# Design review: a helical minibinder against an XRE-family regulator

The target is a transcriptional regulator of the XRE family from Parafrankia sp. EUN1f, possibly one domain of it.

Target sequence: MMAVMASTTVRVDGTEIRRRRIWLRYPQREMAAKIGMDQGYLSRLECGRRDRVSVQMLARIEAHLGRLDEPASTPRPSIPVESS

Starting binder: SPEEARRFAEEAGRRIASIVEQVGRATDPAEKERLVQAAGRVVDEVARDMAPEHREAFRDRLYRGMDELRPADQGLFLAVVDRYEDLLRAQEQ

Computed backbone of the complex, before any changes:
Amino acid sequence: MMAVMASTTVRVDGTEIRRRRIWLRYPQREMAAKIGMDQGYLSRLECGRRDRVSVQMLARIEAHLGRLDEPASTPRPSIPVESS
Amino acid sequence: SPEEARRFAEEAGRRIASIVEQVGRATDPAEKERLVQAAGRVVDEVARDMAPEHREAFRDRLYRGMDELRPADQGLFLAVVDRYEDLLRAQEQ
């Protein structure tokens, strides 16, 4: 089955995306490549010119940055420990 | 009429979905460019003619379509999304 089962899109806080990416020292190009996103698109999200992604794309972003709907619960980095 | 507005919105969404699928399958850059231009024409019609209550659903279709594409094709389709957002922003004035 090759049909795409896209659901709705969601608004995202691009400032928070940028802040977390930079705090993790994650180059924008590398993150875009890993999540399967055009770097220009990610750049537009981070600067606020666009504020919307599909649910599937959000899940990929959150796999790298943590859940964006949790405003103050960023845990202390226990790097290098990452539980799956 | 509400029925006509719904049919217009559904057809516009189907046209975008079809174009996105074709962009993803095409290997010829010139064909991708023609498809992107076709999507731009759909956006122009929608911004002009779609009833306001259907505009959000069409926006969702554009972003879902873009997000389904591989990154290089997302970059091409981003121009279509940008065009729609700019046209809607201009109408707020």
């Amino acid at each position: 089955m090759m049909a795409v089962m896209a659901s709705t899109t969601v608004r995202v806080d691009g400032t928070e995306i940028r802040r977390r990416r930079i705090w993790l020292r994650y180059p924008q190009r590398e993150m875009a490549a890993k999540i399967g996103m055009d770097q220009g698109y990610l750049s537009r999200l981070e600067c606020g010119r666009r504020d919307r992604v599909s649910v599937q794309m959000l899940a990929r972003i959150e796999a790298h940055l943590g859940r964006l709907d949790e405003p103050a619960s960023t845990p202390r980095p226990s790097i290098p420990v990452e539980s799956s | 009429s509400p029925e006509e507005a719904r049919r217009f919105a559904e057809e516009a969404g189907r046209r975008i979905a079809s174009i996105v699928e074709q962009v993803g399958r095409a290997t010829d850059p010139a064909e991708k460019e023609r498809l992107v231009q076709a999507a731009g024409r759909v956006v122009d019609e929608v911004a002009r003619d779609m009833a306001p209550e259907h505009r959000e659903a069409f926006r969702d279709r554009l972003y879902r379509g873009m997000d389904e594409l591989r990154p290089a094709d997302q970059g091409l389709f981003l121009a279509v999304v940008d065009r729609y957002e700019d046209l809607l922003r201009a109408q707020e004035q």

All structures and binding outcomes in this review are computational predictions, made by scoring interfaces that a model generated; none has been measured in a laboratory.

## Trial 1: M66F, E68Y and P71S

The starting design is the first baseline. On its helix 3, M66 lies against target Y41, while E68 has no steady target contact. On helix 4, P71 rests on target G36 and M37. Three replacements go in together: phenylalanine at 66, tyrosine at 68 and serine at 71.

The triple variant is inferior by the score, and by a wide margin, so the baseline stands. The model offers no pose for it that can be trusted, so its new contacts are unknown. One possible reason is that serine gives up some of proline's nonpolar surface beside M37, but the three changes cannot be separated.

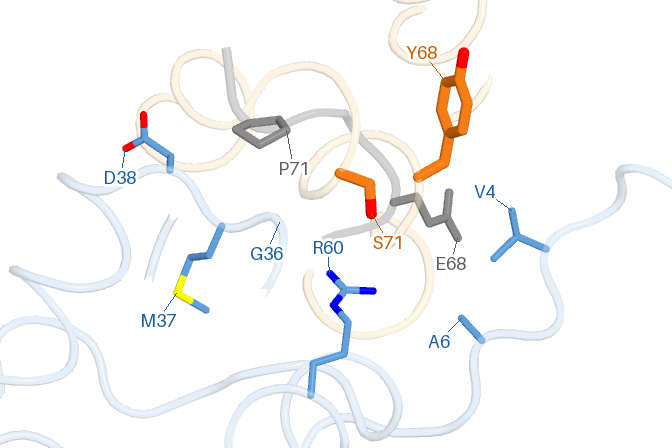
P71S and E68Y near target residues G36, M37, D38 and R60, with the old side chains gray, the new ones orange and the target's residues blue. Here and below, any dashes link polar atoms that lie close in one sampled model; the text goes by what most predictions agree on, which may be fewer bonds.

## Trial 2: D67A, G75D and L78D

D67, on helix 3, hydrogen-bonds to target Y41 and S54, including the S54 backbone, and also touches M57. On helix 4, G75 only grazes target D38, and L78 covers Y41 and R44. The replacements are alanine at 67 and aspartate at both 75 and 78.

This variant ranks far worse, and the baseline is kept. No reliable pose comes with it. Alanine cannot make the side-chain hydrogen bonds of D67, which probably hurts, though either new aspartate may share the blame.

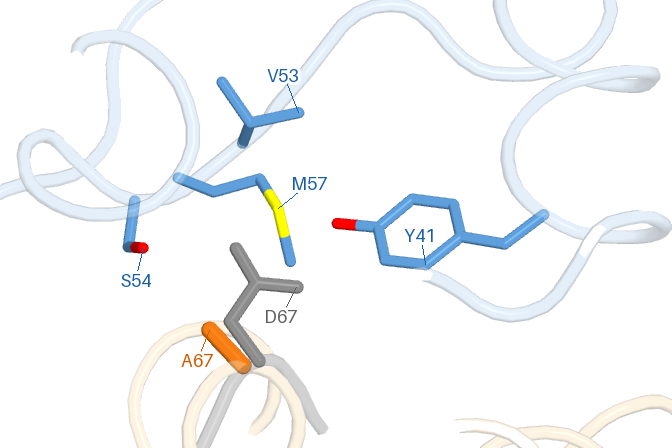
D67A beside target residues Y41, V53, S54 and M57.

## Trial 3: A72E

A72 sits on helix 4 and has no steady contact with the target. Here it alone changes, from a small nonpolar side chain to a longer, negatively charged one.

The replacement is expected to reduce affinity greatly, and the baseline does not move. The interface is no longer modelled with confidence. Since A72 touches nothing on the target, the contacts do not explain the drop; glutamate's size and charge may disturb the binder itself.

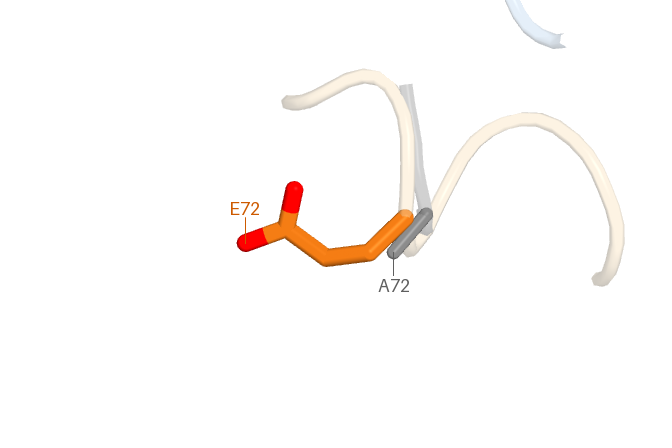
A72E on helix 4, with no target residue close enough to be drawn.

## Trial 4: G13E

G13 is on helix 1, away from any steady target contact. Glutamate replaces it, adding a charged side chain where there was none.

By the score the single replacement is inferior, though the loss is less severe than in the trials above. The baseline remains the starting design. The predicted pose is again unreliable, and nothing in the contacts accounts for the result.

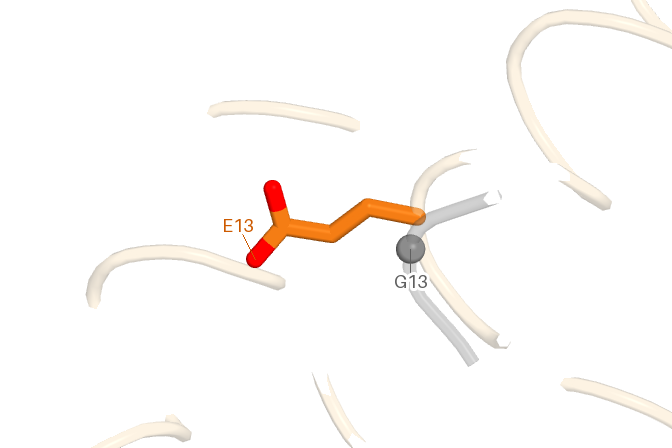
G13E on helix 1, with no target residue close enough to be drawn.

## Trial 5: D60L

D60, on helix 3, touches target T9 and hydrogen-bonds to it, and its negative charge pairs with target R52. Leucine is similar in size but nonpolar and uncharged.

Predicted affinity falls sharply, and D60 stays in the baseline. The variant has no dependable pose. The likely reason is that leucine's side chain can neither form the salt bridge with R52 nor hydrogen-bond to T9.

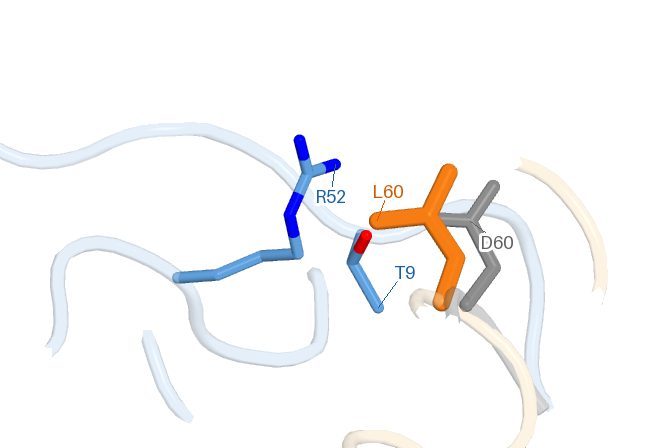
D60L beside target residues T9 and R52.

## Trial 6: P71T, Q74Y and D82Q

All three positions are on helix 4. P71 covers target G36 and M37. Q74 uses its side chain to hydrogen-bond to the backbone of G36 and D38, and lies along M37. D82 forms salt bridges with target R44 and R50. They become threonine, tyrosine and glutamine.

The combination ranks far worse than the baseline, which is unchanged. Its pose cannot be relied on. Glutamine is neutral, so the charge pairing with two arginines is lost, a probable contributor; the trial does not show how much each replacement matters.

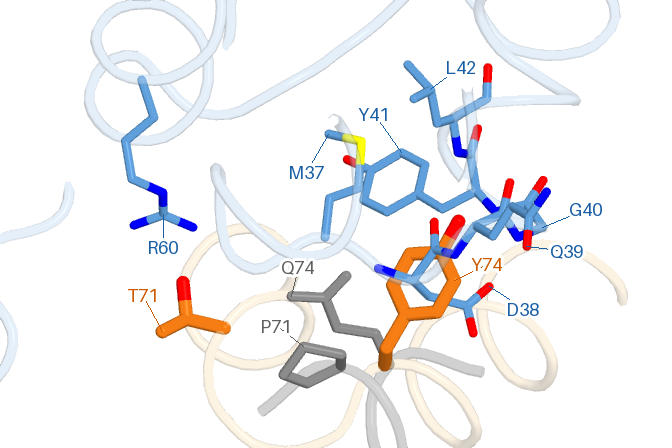
Q74Y and P71T near target residues M37, D38, Q39, G40, Y41, L42 and R60.

## Trial 7: G13E, R70K and L78S

G13E returns, now with two companions. R70 is in the loop before helix 4 and has no steady target contact; lysine keeps its positive charge. L78, on helix 4, lies against target Y41 and R44, and serine is smaller and polar.

This set is superior by the score, and all three replacements enter the baseline. S78 now hydrogen-bonds to target R50, while nearby E85 loses its contact with that arginine. Positions 13 and 70 still touch nothing steadily. A small polar side chain may suit this arginine-rich patch better than leucine, but L78S was not tried alone. G13E by itself ranked worse, so the gain must depend on the other replacements or on the combination.

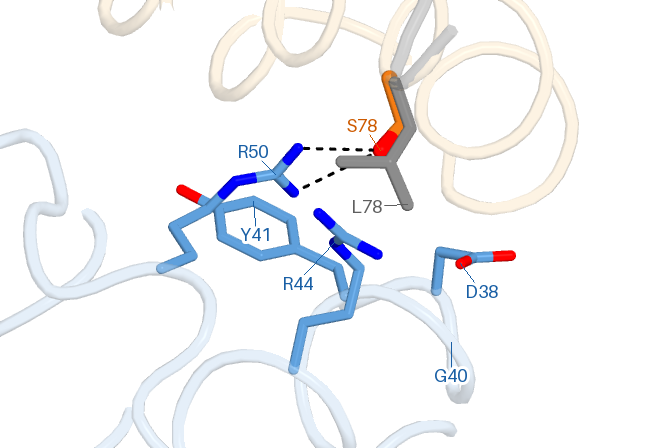
L78S near target residues D38, G40, Y41, R44 and R50.

## Trial 8: V81Y

V81, on helix 4, makes only slight contact with target R50 in the new baseline. Tyrosine puts a much larger aromatic side chain there.

The variant ranks far worse, so valine stays. With no trustworthy pose, the new contacts cannot be read. Tyrosine's bulk is the likeliest problem at a position where valine only skims the target.

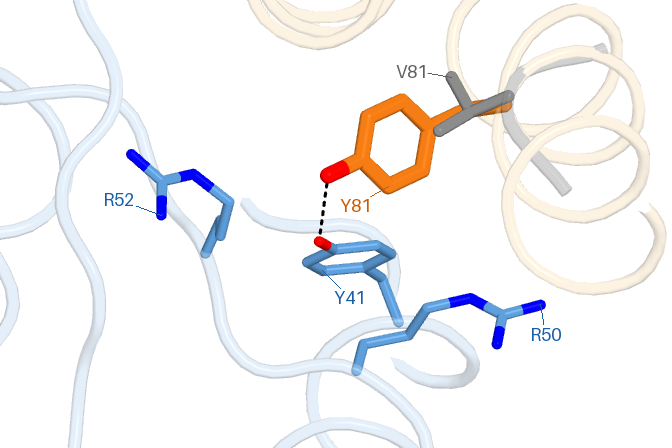
V81Y near target residues Y41, R50 and R52.

## Trial 9: P71H, S78Y and D82Q

P71 still covers target G36 and M37, S78 hydrogen-bonds to R50, and D82 holds its salt bridges with R44 and R50. Histidine, tyrosine and glutamine replace them together.

A large loss of affinity is predicted, and none of the three is kept. The model does not settle on a credible interface. As before, D82Q removes a negative charge facing two arginines, which probably costs something, but its share cannot be told from that of the two ring-bearing replacements.

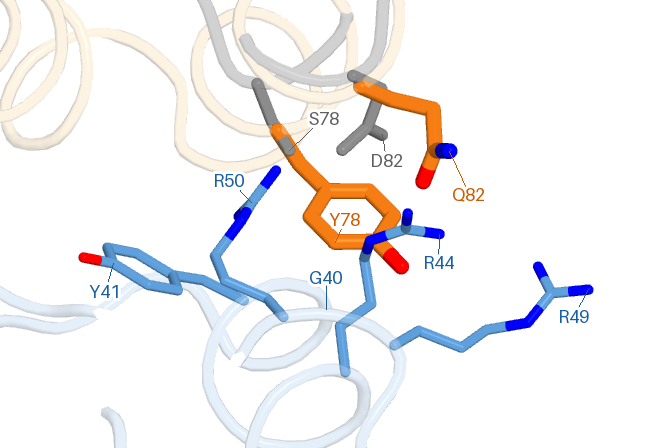
S78Y and D82Q near target residues G40, Y41, R44, R49 and R50.

## Trial 10: P71F

Now position 71 changes alone. The proline at the start of helix 4, in contact with target G36 and M37, becomes phenylalanine, which is also nonpolar but considerably larger.

By the score this is far inferior to the baseline, and P71 remains. No pose is convincing enough to show where the ring goes. Nonpolar character is evidently not sufficient here; the extra bulk probably fits poorly against G36 and M37.

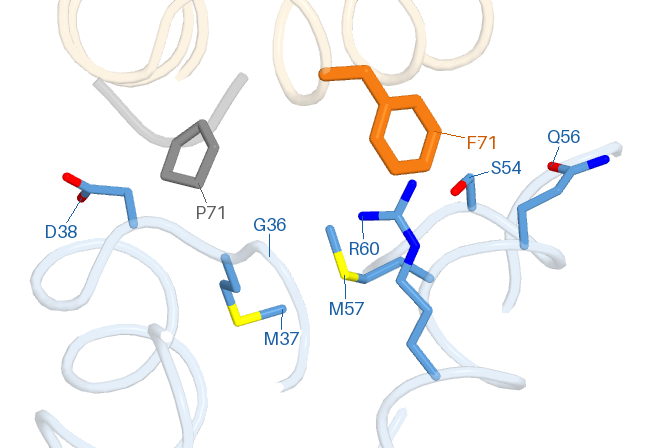
P71F near target residues G36, M37, D38, S54, Q56, M57 and R60.

## Trial 11: M66Y, G75N and V81K

In the current baseline M66 touches both Y41 and R50 of the target, G75 skims D38, and V81 skims R50. The replacements are tyrosine at 66, asparagine at 75 and lysine at 81.

Together they are expected to reduce affinity strongly, and the baseline holds. The predicted interface is too uncertain to interpret. Lysine would bring a positive charge towards R50, so repulsion is a plausible factor, though the other two replacements may matter as much.

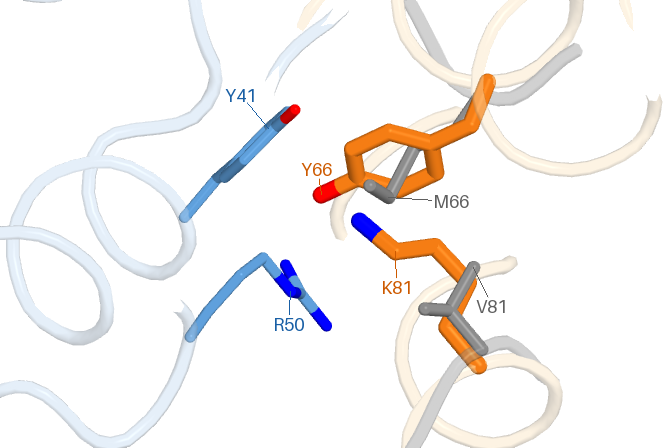
M66Y and V81K beside target residues Y41 and R50.

## Trial 12: D60Y

D60 now hydrogen-bonds to target S7 as well as T9. Tyrosine keeps a polar hydroxyl but is uncharged, aromatic and much larger.

It ranks far worse, and aspartate is retained. No firm pose emerges. Leucine ranked far worse at this position too, and what both lack is the negative charge; tyrosine's hydroxyl evidently does not make up for it.

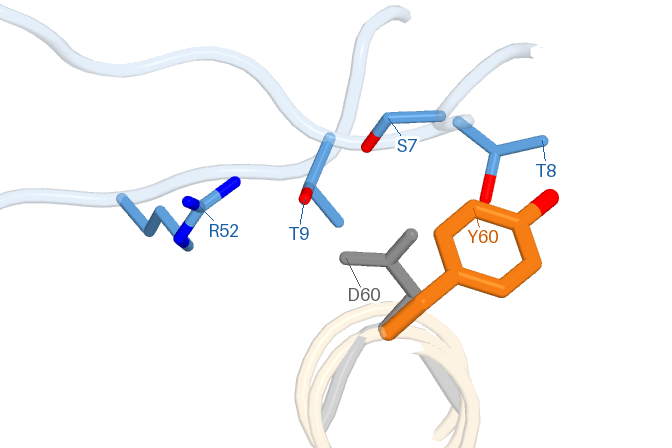
D60Y near target residues S7, T8, T9 and R52.

## Trial 13: E56D, M66A and D82E

E56, on helix 3, forms a salt bridge with target R52. M66 touches Y41 and R50, and D82 pairs with R44 and R50. Two of the replacements keep the charge and alter only length: aspartate at 56 is shorter, glutamate at 82 longer. Alanine at 66 removes most of the side chain.

The trio is far inferior by the score, leaving the baseline as it was. Its pose is not dependable. Alanine offers much less nonpolar surface to Y41, a reasonable suspect, but the changed lengths of the acids could contribute equally.

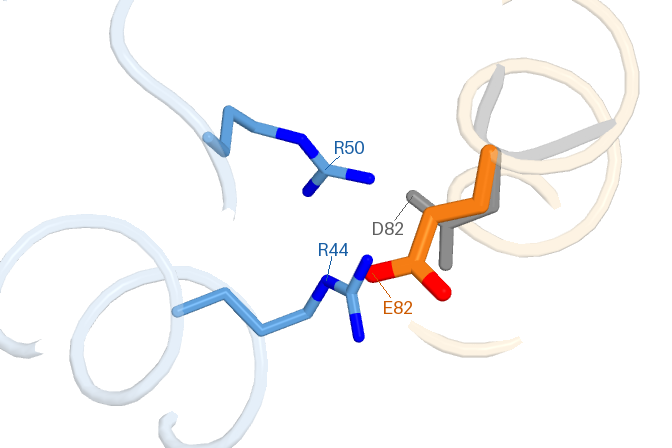
D82E beside target residues R44 and R50.

## Trial 14: A79P

A79 is on helix 4 and makes no steady target contact. Proline replaces it; within a helix, proline usually weakens the regular backbone hydrogen bonding.

The variant ranks better, and P79 joins the baseline. The new residue does not touch the target steadily either, so the contacts leave the gain unexplained.

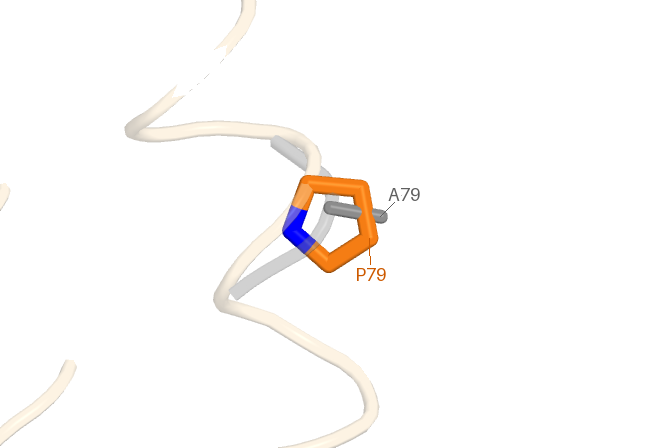
A79P on helix 4, with no target residue close enough to be drawn.

## Trial 15: R61N

R61, on helix 3 next to D60, has no steady target contact. Asparagine is shorter and neutral.

The replacement is expected to enhance affinity, and N61 is carried forward. It makes no steady contact itself, but D60 now also lies against target S7, while E56 loses its salt bridge with R52. Removing a positive charge from a binder that faces several target arginines may help, though this is only an inference.

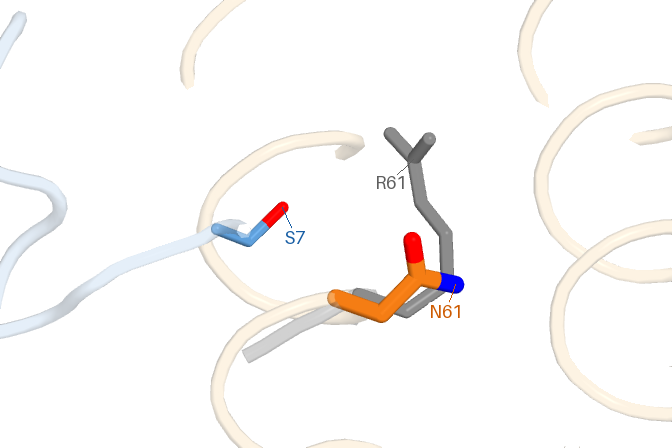
R61N near target residue S7.

## Trial 16: E85D

E85, towards the end of helix 4, comes only marginally near target R52. Aspartate has the same charge on a shorter side chain.

The score puts the two about level, so E85 stays in the baseline. D85 has no steady target contact. Little was at stake in so slight a contact, which fits the flat result.

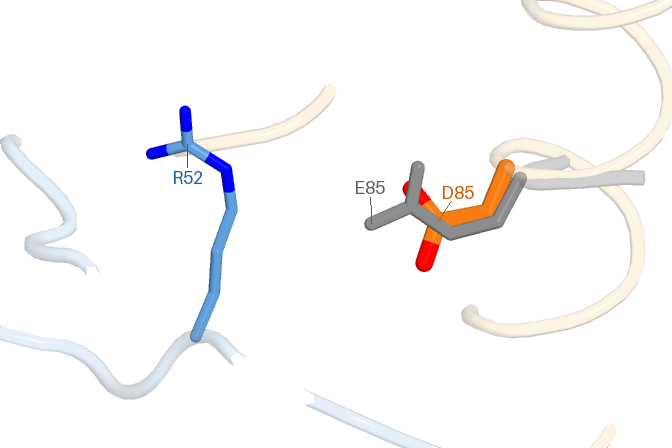
E85D near target residue R52.

## The final design

The best design is the baseline after R61N. It carries G13E, R61N, R70K, L78S and A79P, ranks far better than the starting design, and has a confidently predicted interface.

Final binder: SPEEARRFAEEAERRIASIVEQVGRATDPAEKERLVQAAGRVVDEVARDMAPEHREAFRDNLYRGMDELKPADQGLFSPVVDRYEDLLRAQEQ

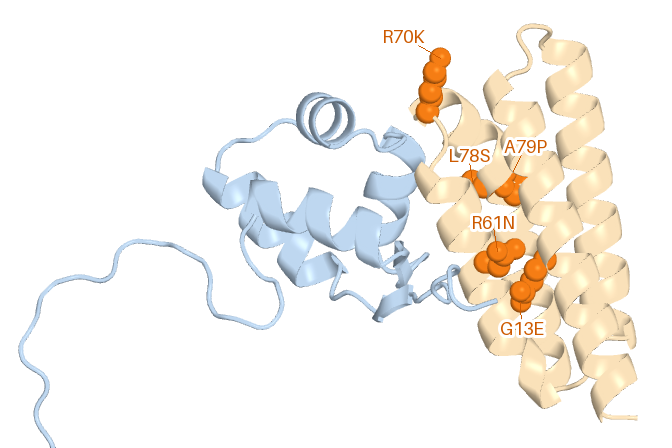
The whole final complex, with the target pale blue, the binder pale orange and the side chains that differ from the start shown as orange spheres.

## What this target wants from a binder

The predictions favor a binder that meets the target with helices 3 and 4 and places acids among its arginines. D60 is the clearest case: it contacts S7, T8 and T9 in the final model, and neither leucine nor tyrosine replaces it. D82 pairs with R44 and R50. Glutamine and glutamate there appeared only in losing combinations, so keeping aspartate is prudent rather than proven. The same holds for D67, which hydrogen-bonds to Y41 and S54. E56 looks less critical, since its salt bridge disappears in a variant that ranks better.

Near G36 and M37, the predictions favor keeping P71: phenylalanine ranks far worse alone, and serine, threonine and histidine do so in company. Q74, which reaches the backbone of G36 and D38, is best left alone too, though its one replacement was tried only in a set. Against Y41, a flexible nonpolar side chain such as M66 is the safe choice, as phenylalanine, tyrosine and alanine all sat in losing sets. Beside R50, a small polar residue at 78 is favored, with the doubt that L78S was never isolated.

Avoid tyrosine's bulk at V81, and avoid glutamate at A72 even though that residue touches nothing. Positions away from the target still matter: A79P and R61N are each predicted to help alone, for reasons the contacts do not fully show.